# Minibinder variants against a TACK group response regulator

The target is a response regulator from the TACK group, or possibly one domain of it.

Target sequence: MATQVIVVEDDNDSREILSEYLEMKEIKVVAKAQNGKEAVEMYTKFQPEVVLLDIVMPGYDGFYALERIREFDNNAKVIFVTAATNATTQERLFKSDVDGIVFKPYEMDELMKAISIVKNGGKSIPKSVRSIVHG

Starting binder: MTEEEVEKKVERIRRIANVGIGGKGMDLFTKNSLIKLFKIGAETYEEVKDSGFIDDADEVLEMAKQFREKILEKYKNDKDPKLEEIKKILSN

A model of the two together, with the target as the first chain:
């Protein structure tokens, strides 16, 4: 049975090629969104197994989407897929308690592994983010 | 392979080949992953050609070669043997 995901990314090219790659790997992209508000709307409607969510988007960003999605579904499984690497953003990433993080650029297998881990209730967090931990 | 299956595969390659035109799609994946996407295009060409859909195969071939050129330009100073490998795929 195909894993159902939503892809949230404001750049049209990135959103489309990520979606095509996922479909090639037999992951079903049930909806696409280009900002955090659309992400919340699509989550509410489709309730996917995993959300692939960029952070930096105009207006309604990925942190907005994460917060609102989890207000709707406390058990929502979310992976940030993002290039955002500054220290402030990384601290927010850790505090968000998101289920997974994949930094752009990524290996295709890295994303597939993250989806598998998170779908099954695990956490897929890079060491660089974990090293920010304070006790 | 059916006509519908060919149309789906050609459209997939067309979307891949259009990555980076006016956008940041080439920055989404690593070098190795972009090479894998090119190889998918090359395999698709052979499948479509062997199934007898010659005009569609010619379109896939052109799109795969264009995508390869984008990879080679992006990594023009990189000496990775995998980049030399893809220069030879579809060259003959």
């Amino acid at each position: 049975m195909a894993t159902q995901v939503i892809v949230v990314e404001d750049d049209n090219d990135s959103r489309e090629i990520l979606s095509e790659y996922l479909e090639m790997k037999e992951i079903k992209v049930v909806a696409k969104a280009q900002n955090g508000k659309e992400a919340v709307e699509m989550y509410t409607k489709f309730q996917p197994e995993v959300v692939l969510l960029d952070i930096v988007m105009p207006g309604y960003d990925g942190f907005y989407a994460l917060e609102r999605i989890r207000e709707f579904d406390n058990n929502a499984k979310v992976i940030f897929v993002t290039a955002a690497t500054n220290a402030t953003t990384q601290e927010r990433l850790f505090k968000s308690d998101v289920d997974g993080i994949v930094f752009k650029p990524y290996e295709m297998d890295e994303l597939m592994k993250a989806i598998s881990i998170v779908k099954n209730g695990g956490k897929s967090i890079p060491k660089s983010v974990r090293s920010i931990v304070h006790g | 392979m059916t006509e519908e299956e060919v149309e789906k595969k050609v459209e997939r390659i067309r979307r891949i080949a259009n990555v980076g035109i006016g956008g940041k799609g080439m920055d989404l994946f690593t070098k190795n992953s972009l090479i894998k996407l090119f190889k998918i295009g090359a395999e698709t060409y052979e499948e479509v050609k062997d199934s007898g859909f010659i005009d569609d195969a010619d379109e896939v071939l052109e799109m795969a070669k264009q995508f390869r050129e984008k990879i080679l330009e992006k990594y023009k100073n990189d000496k990775d043997p995998k980049l030399e490998e893809i220069k030879k795929i579809l060259s003959n």

All structures and effects on binding described here are computed, and none has been tested by experiment.

## F29→L/L37→G

With F29→L/L37→G, the model rates the binder less likely to bind than the starting design. Binder loop residue F29 originally lies against target I17, Y21, Y106 and M108, while L37 in helix 3 also touches M108. Both swaps remove hydrophobic bulk, and the variant has no reliable pose.

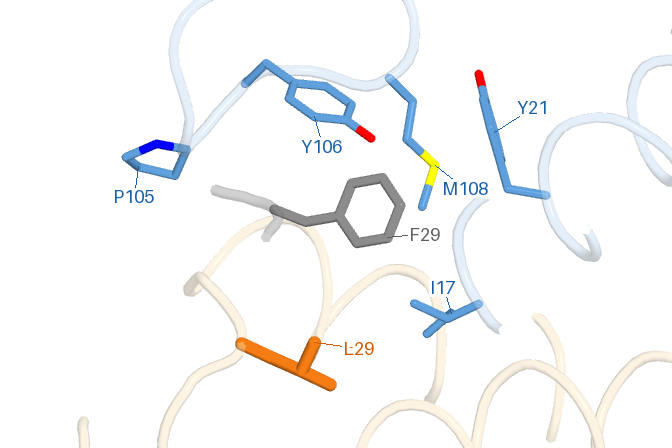
F29→L is overlaid on the parent's pose near target I17, Y21, Y106 and M108, with the old side chain gray, the new one orange and target residues blue. Here and below, any dashes link polar atoms that lie close in one sampled model; a bond that most other predictions lack is treated as absent in the text.

## F29→L

F29→L alone also lowers the predicted chance of binding, again leaving the pose uncertain. Leucine is hydrophobic but probably cannot span this broad, partly aromatic patch as a phenyl ring does.

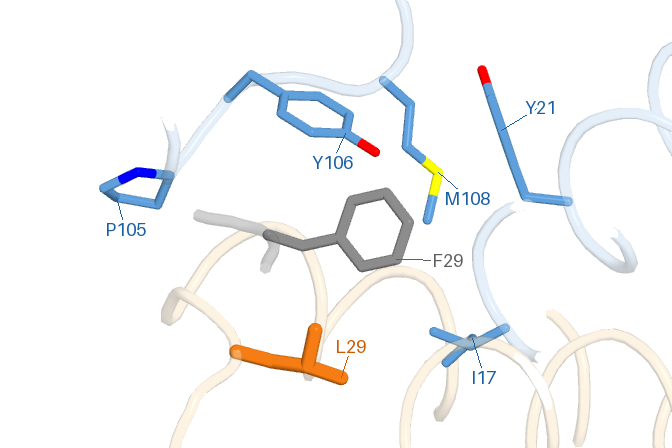
F29→L is overlaid on the parent's pose beside target I17, Y21, Y106 and M108.

## N32→H

N32→H leaves the modeled likelihood of binding about the same. Asparagine in binder helix 3 only grazes target E107, whereas histidine rests against it and forms a hydrogen bond. The added contact brings no evident benefit, and the parent stays.

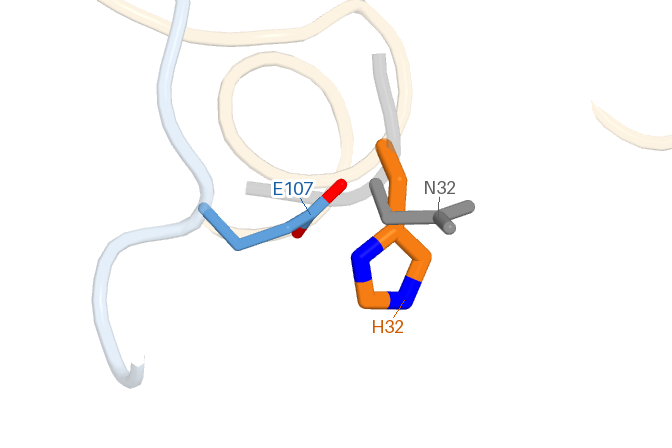
N32→H is shown with target E107.

## V19→A

The V19→A variant is more likely to bind, by the model, and becomes the parent. Valine in binder helix 1 touches target I17, while alanine reaches both I17 and D13. The smaller side chain may let the helix settle closer.

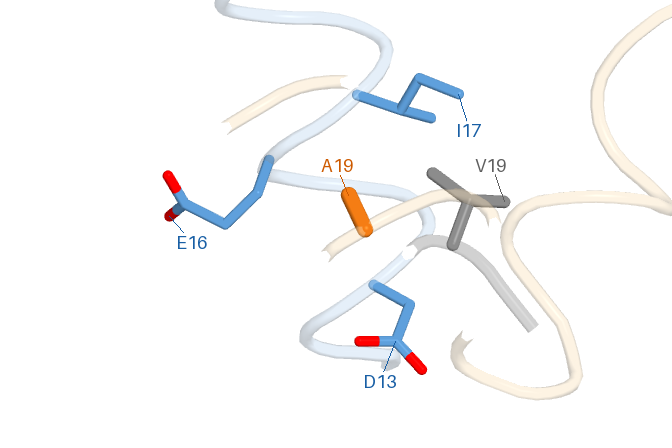
V19→A appears beside target D13, E16 and I17.

## R15→I/F29→S

R15→I/F29→S makes predicted binding far less likely. Binder R15 in helix 1 loses the charge that pairs with target E20, and serine replaces the ring at 29 with a small polar group. No dependable pose emerges, and either loss could contribute.

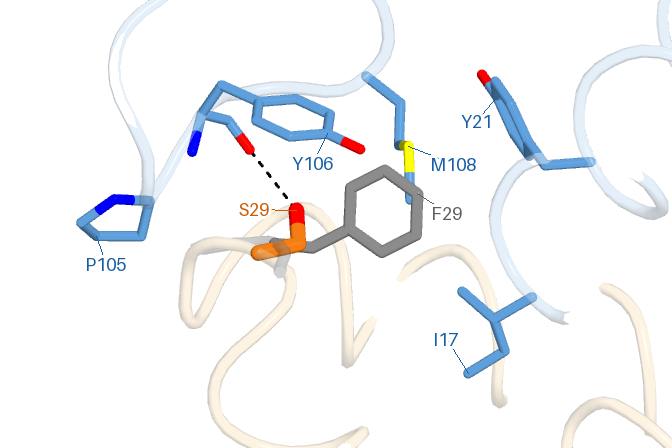
F29→S is shown among target I17, Y21, Y106 and M108.

## N32→M/S33→A

The model finds N32→M/S33→A much less likely to bind and cannot place it with confidence. In the parent, S33 in helix 3 hydrogen-bonds to target E107 and the backbone of M108, while N32 makes little contact. Losing the serine hydroxyl is a plausible cause, though the methionine may also matter.

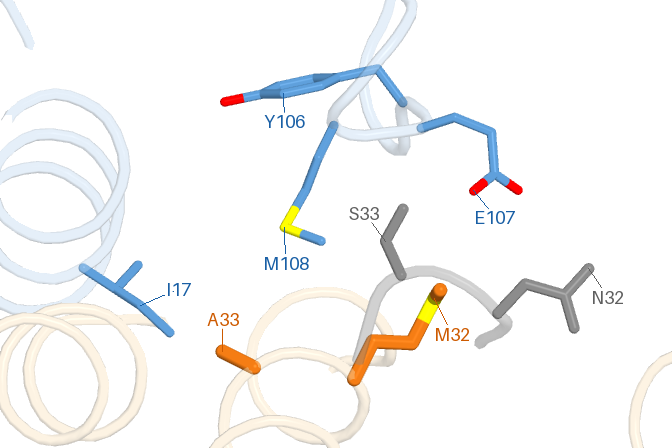
N32→M/S33→A is overlaid on the parent's pose near target Y106, E107 and M108.

## G25→H

After G25→H, the predicted likelihood of binding drops sharply. Binder G25 in helix 2 skims target D11, D13, S14 and I17. The variant has no trustworthy pose, suggesting too little room for a ring.

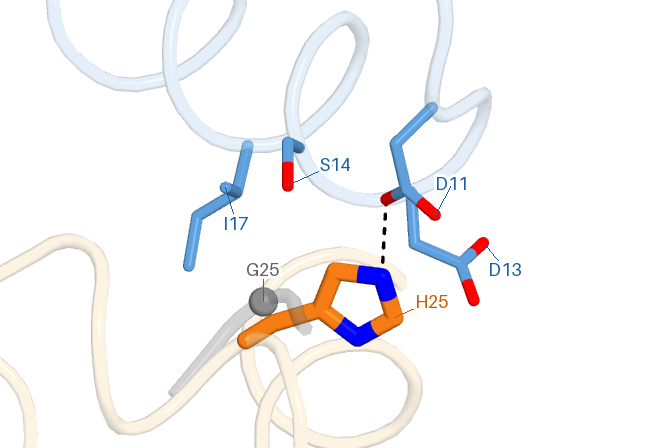
G25→H is drawn with target D11, D13, S14 and I17.

## K36→L

K36→L is less likely to bind, according to the model. The parent's lysine in helix 3 lies against target M108, which leucine hardly reaches. Leucine also cannot pair with nearby charges, so it may offer little at this site.

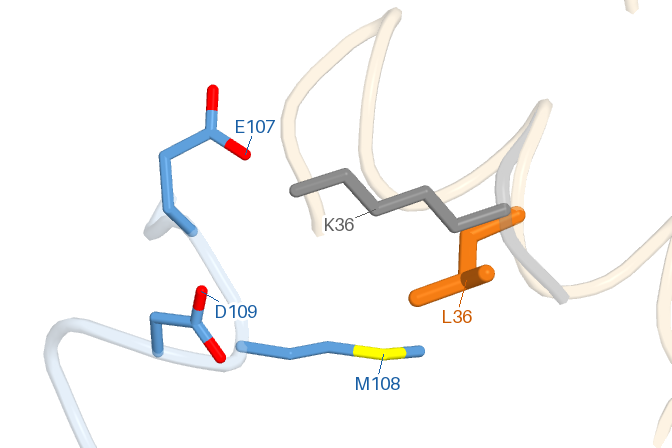
K36→L is shown near target E107, M108 and D109.

## K36→D

Reversing the charge with K36→D raises the modeled chance of binding, and this variant becomes the parent. Aspartate leaves target M108 to form a salt bridge with target K25 and a hydrogen bond with Y21, both well suited to a carboxylate.

The surrounding contacts shift too. Binder S33 and L37 stop touching M108, binder F29 reaches target L18, and the backbone of binder K24 gains a hydrogen bond to target D13.

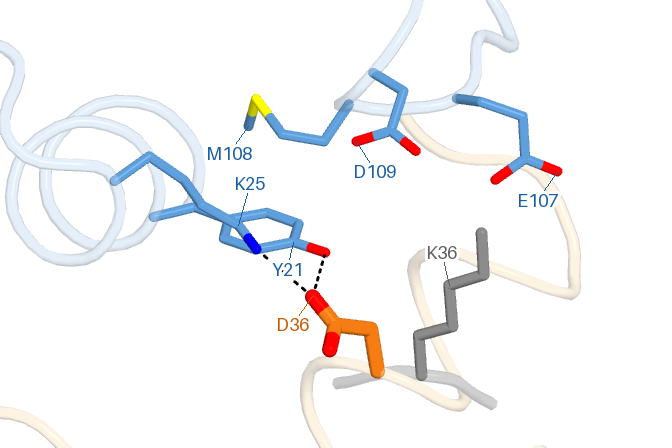
K36→D appears with target Y21, K25 and M108.

## R12→Y/R15→W

By the model, R12→Y/R15→W is far less likely to bind. Both helix 1 arginines form salt bridges with target E20 in the parent, and R12 also touches target M24. Neutral aromatic rings cannot replace that charge pairing, which may explain why no convincing pose is found.

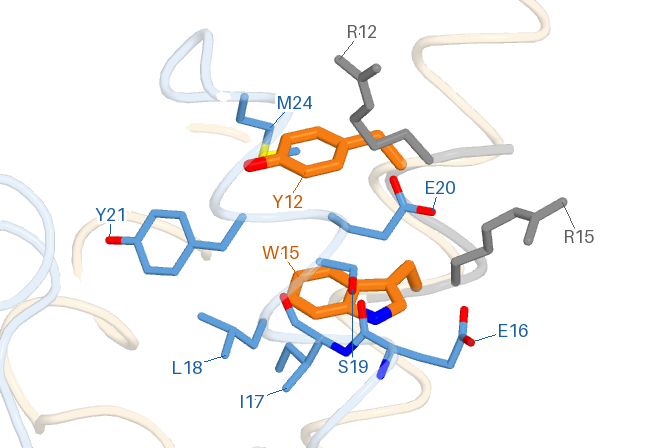
R12→Y/R15→W is overlaid on the parent's pose near target E16, I17, E20 and M24.

## T30→K

T30→K improves the predicted odds of binding and is carried forward. This binder loop position keeps its contacts with target P105, Y106 and E107, including the backbone-to-backbone hydrogen bond with Y106, but loses threonine's other hydrogen bonds. The contacts do not explain the gain, although a positive charge may suit the acidic surroundings.

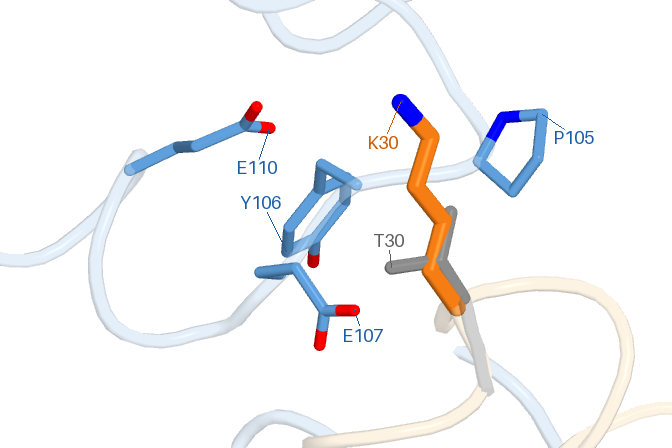
T30→K is shown beside target P105, Y106, E107 and E110.

## G23→K

Binding becomes less likely in the model with G23→K. The binder's loop glycine brushes target D13, but lysine finds no stable partner, and neighboring binder K24 loses its backbone hydrogen bond to D13. The loop may need glycine's flexibility.

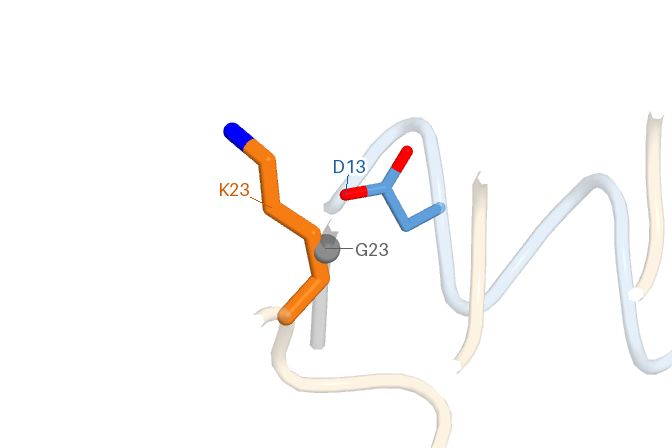
G23→K is drawn with target D13.

## G25→F

G25→F greatly reduces the modeled likelihood of binding. Where glycine skims target D13, S14 and I17, phenylalanine presses on I17. Binder R15 shifts its packing from target E20 to I17, and binder I16 loses target E20 and M24, as if the ring displaces helix 1.

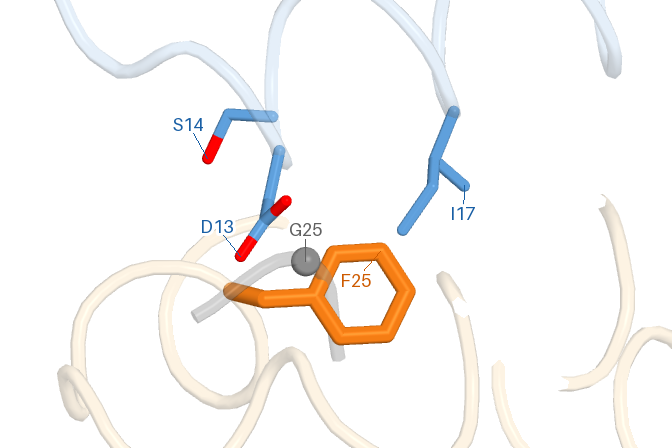
G25→F appears near target D13, S14 and I17.

## A19→T/D36→Q

The A19→T/D36→Q variant is much less likely to bind, by the model. Threonine keeps alanine's contacts with target D13 and I17. Glutamine still hydrogen-bonds to target Y21 but lacks the salt bridge to target K25, and binder F29 loses M108. Both the missing charge and renewed branching at 19 could be responsible.

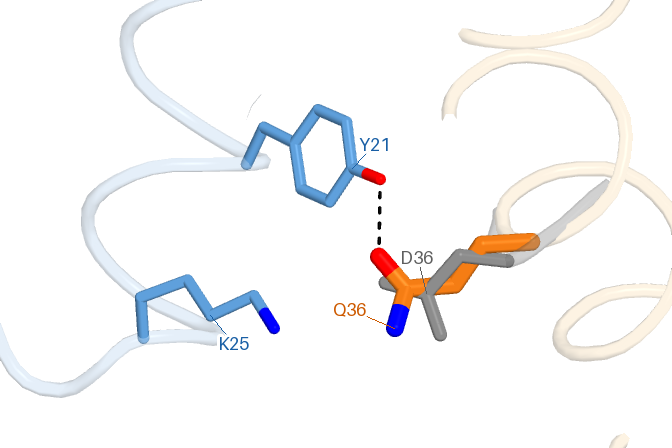
D36→Q is shown with target Y21 and K25.

## L28→F

With L28→F, the predicted chance of binding falls steeply. Leucine in binder helix 2 fits among target S14, L18, K104 and Y106. Phenylalanine keeps the backbone hydrogen bond to Y106 but packs against only S14 and K104, suggesting that the flat ring fits this recess poorly.

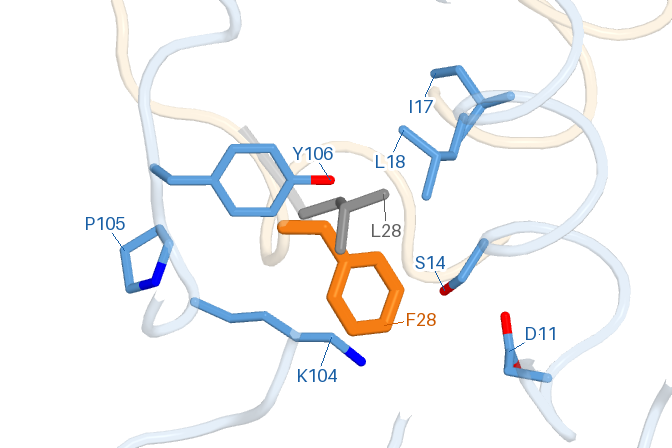
L28→F is drawn among target S14, L18, K104 and Y106.

## K31→M/L37→F

The model judges K31→M/L37→F far less likely to bind. Binder position 31 scarcely touches target E107 with either side chain. At 37, phenylalanine adds target M24 to leucine's contacts with I17 and Y21, but binder F29 loses target L18 and M108, and binder R12 stops packing against E20. Crowding by the ring is possible, though the swaps are not separated.

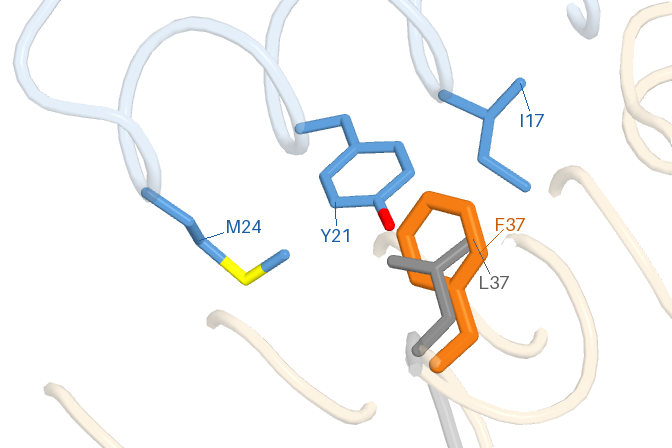
L37→F appears beside target I17, Y21 and M24.

## L37→I/I40→L

L37→I/I40→L is more likely to bind, by the model, and takes over as parent. In binder helix 3, position 37 gives up target I17 but keeps Y21, while position 40 adds Y21 to its contact with target M24. In helix 1, R12 gains target E23, and I13 replaces I16 against M24. Together, these same-size swaps seem to refine the hydrophobic fit.

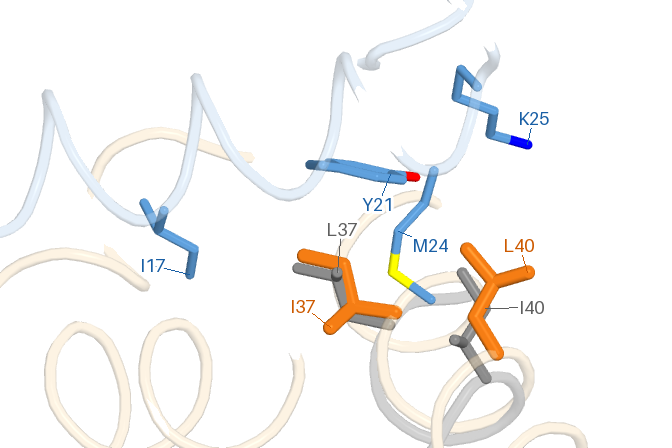
L37→I/I40→L is shown with target I17, Y21 and M24.

## G25→E

G25→E leaves the binder much less likely to bind in the model. Glutamate rests on target I17, while binder R12, I13 and R15 lose packing against target E23, M24 and E20, respectively. Nearby acidic residues may repel it, but the similar outcomes with histidine and phenylalanine point to lack of space.

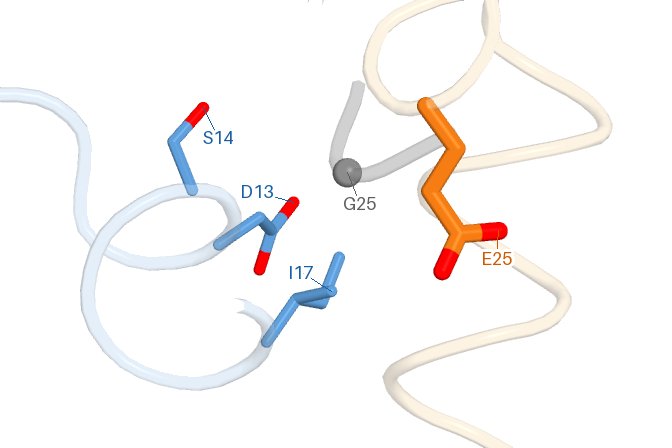
G25→E is drawn near target D13, S14 and I17.

## I37→Y

For I37→Y, predicted binding is far less likely. Tyrosine touches target I17 as well as Y21, yet helix 1 loses the same packing as with G25→E. A large ring here probably pushes that helix out of position.

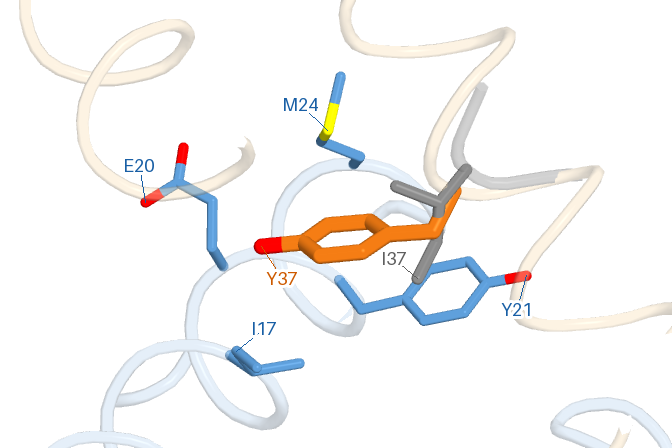
I37→Y appears among target I17, E20, Y21 and M24.

## The final design

The best design carries V19→A/T30→K/K36→D/L37→I/I40→L. By the model, it is far more likely to bind than the starting binder, and its interface is confidently predicted.

Final binder: MTEEEVEKKVERIRRIANAGIGGKGMDLFKKNSLIDIFKLGAETYEEVKDSGFIDDADEVLEMAKQFREKILEKYKNDKDPKLEEIKKILSN

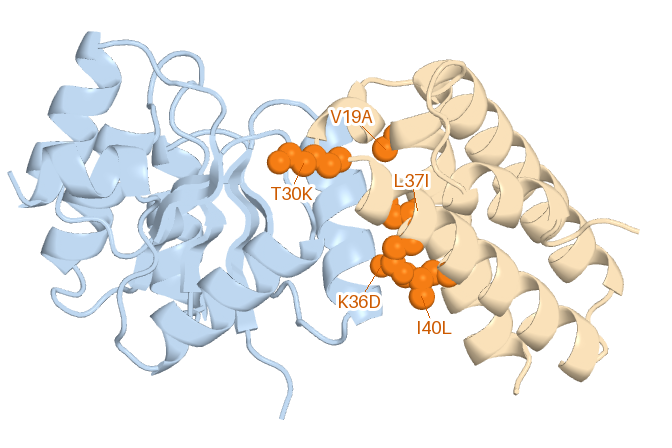
The whole final complex shows the target in pale blue, the binder in pale orange and the side chains changed from the start as orange spheres.

## What this target wants from a binder

The predictions favor a closely fitted hydrophobic center. Binder F29 spreads its ring across target I17, L18, Y21, Y106 and M108, with binder L28 beside it against L18 and Y106. Aliphatic side chains at binder 37 and 40, best as isoleucine and leucine together, cover target Y21 and M24.

Around this center, the favored designs match the target's polar groups. Binder R12 and R15 pair with target E20, binder D36 with target K25 and Y21, and binder S33 with target E107 and the M108 backbone. The arginines and serine are changed only in double swaps, so their individual importance is less certain. The backbones of binder 28 and 30 hydrogen-bond to target Y106, with lysine preferred over threonine at 30.

Where the binder approaches target D13 and I17, the model prefers small residues: alanine at 19 and glycine at 23 and, above all, 25. It disfavors shrinking binder F29 or putting aromatic rings at 28 or 37. A bulkier side chain that gains a local contact can cost packing elsewhere in the interface.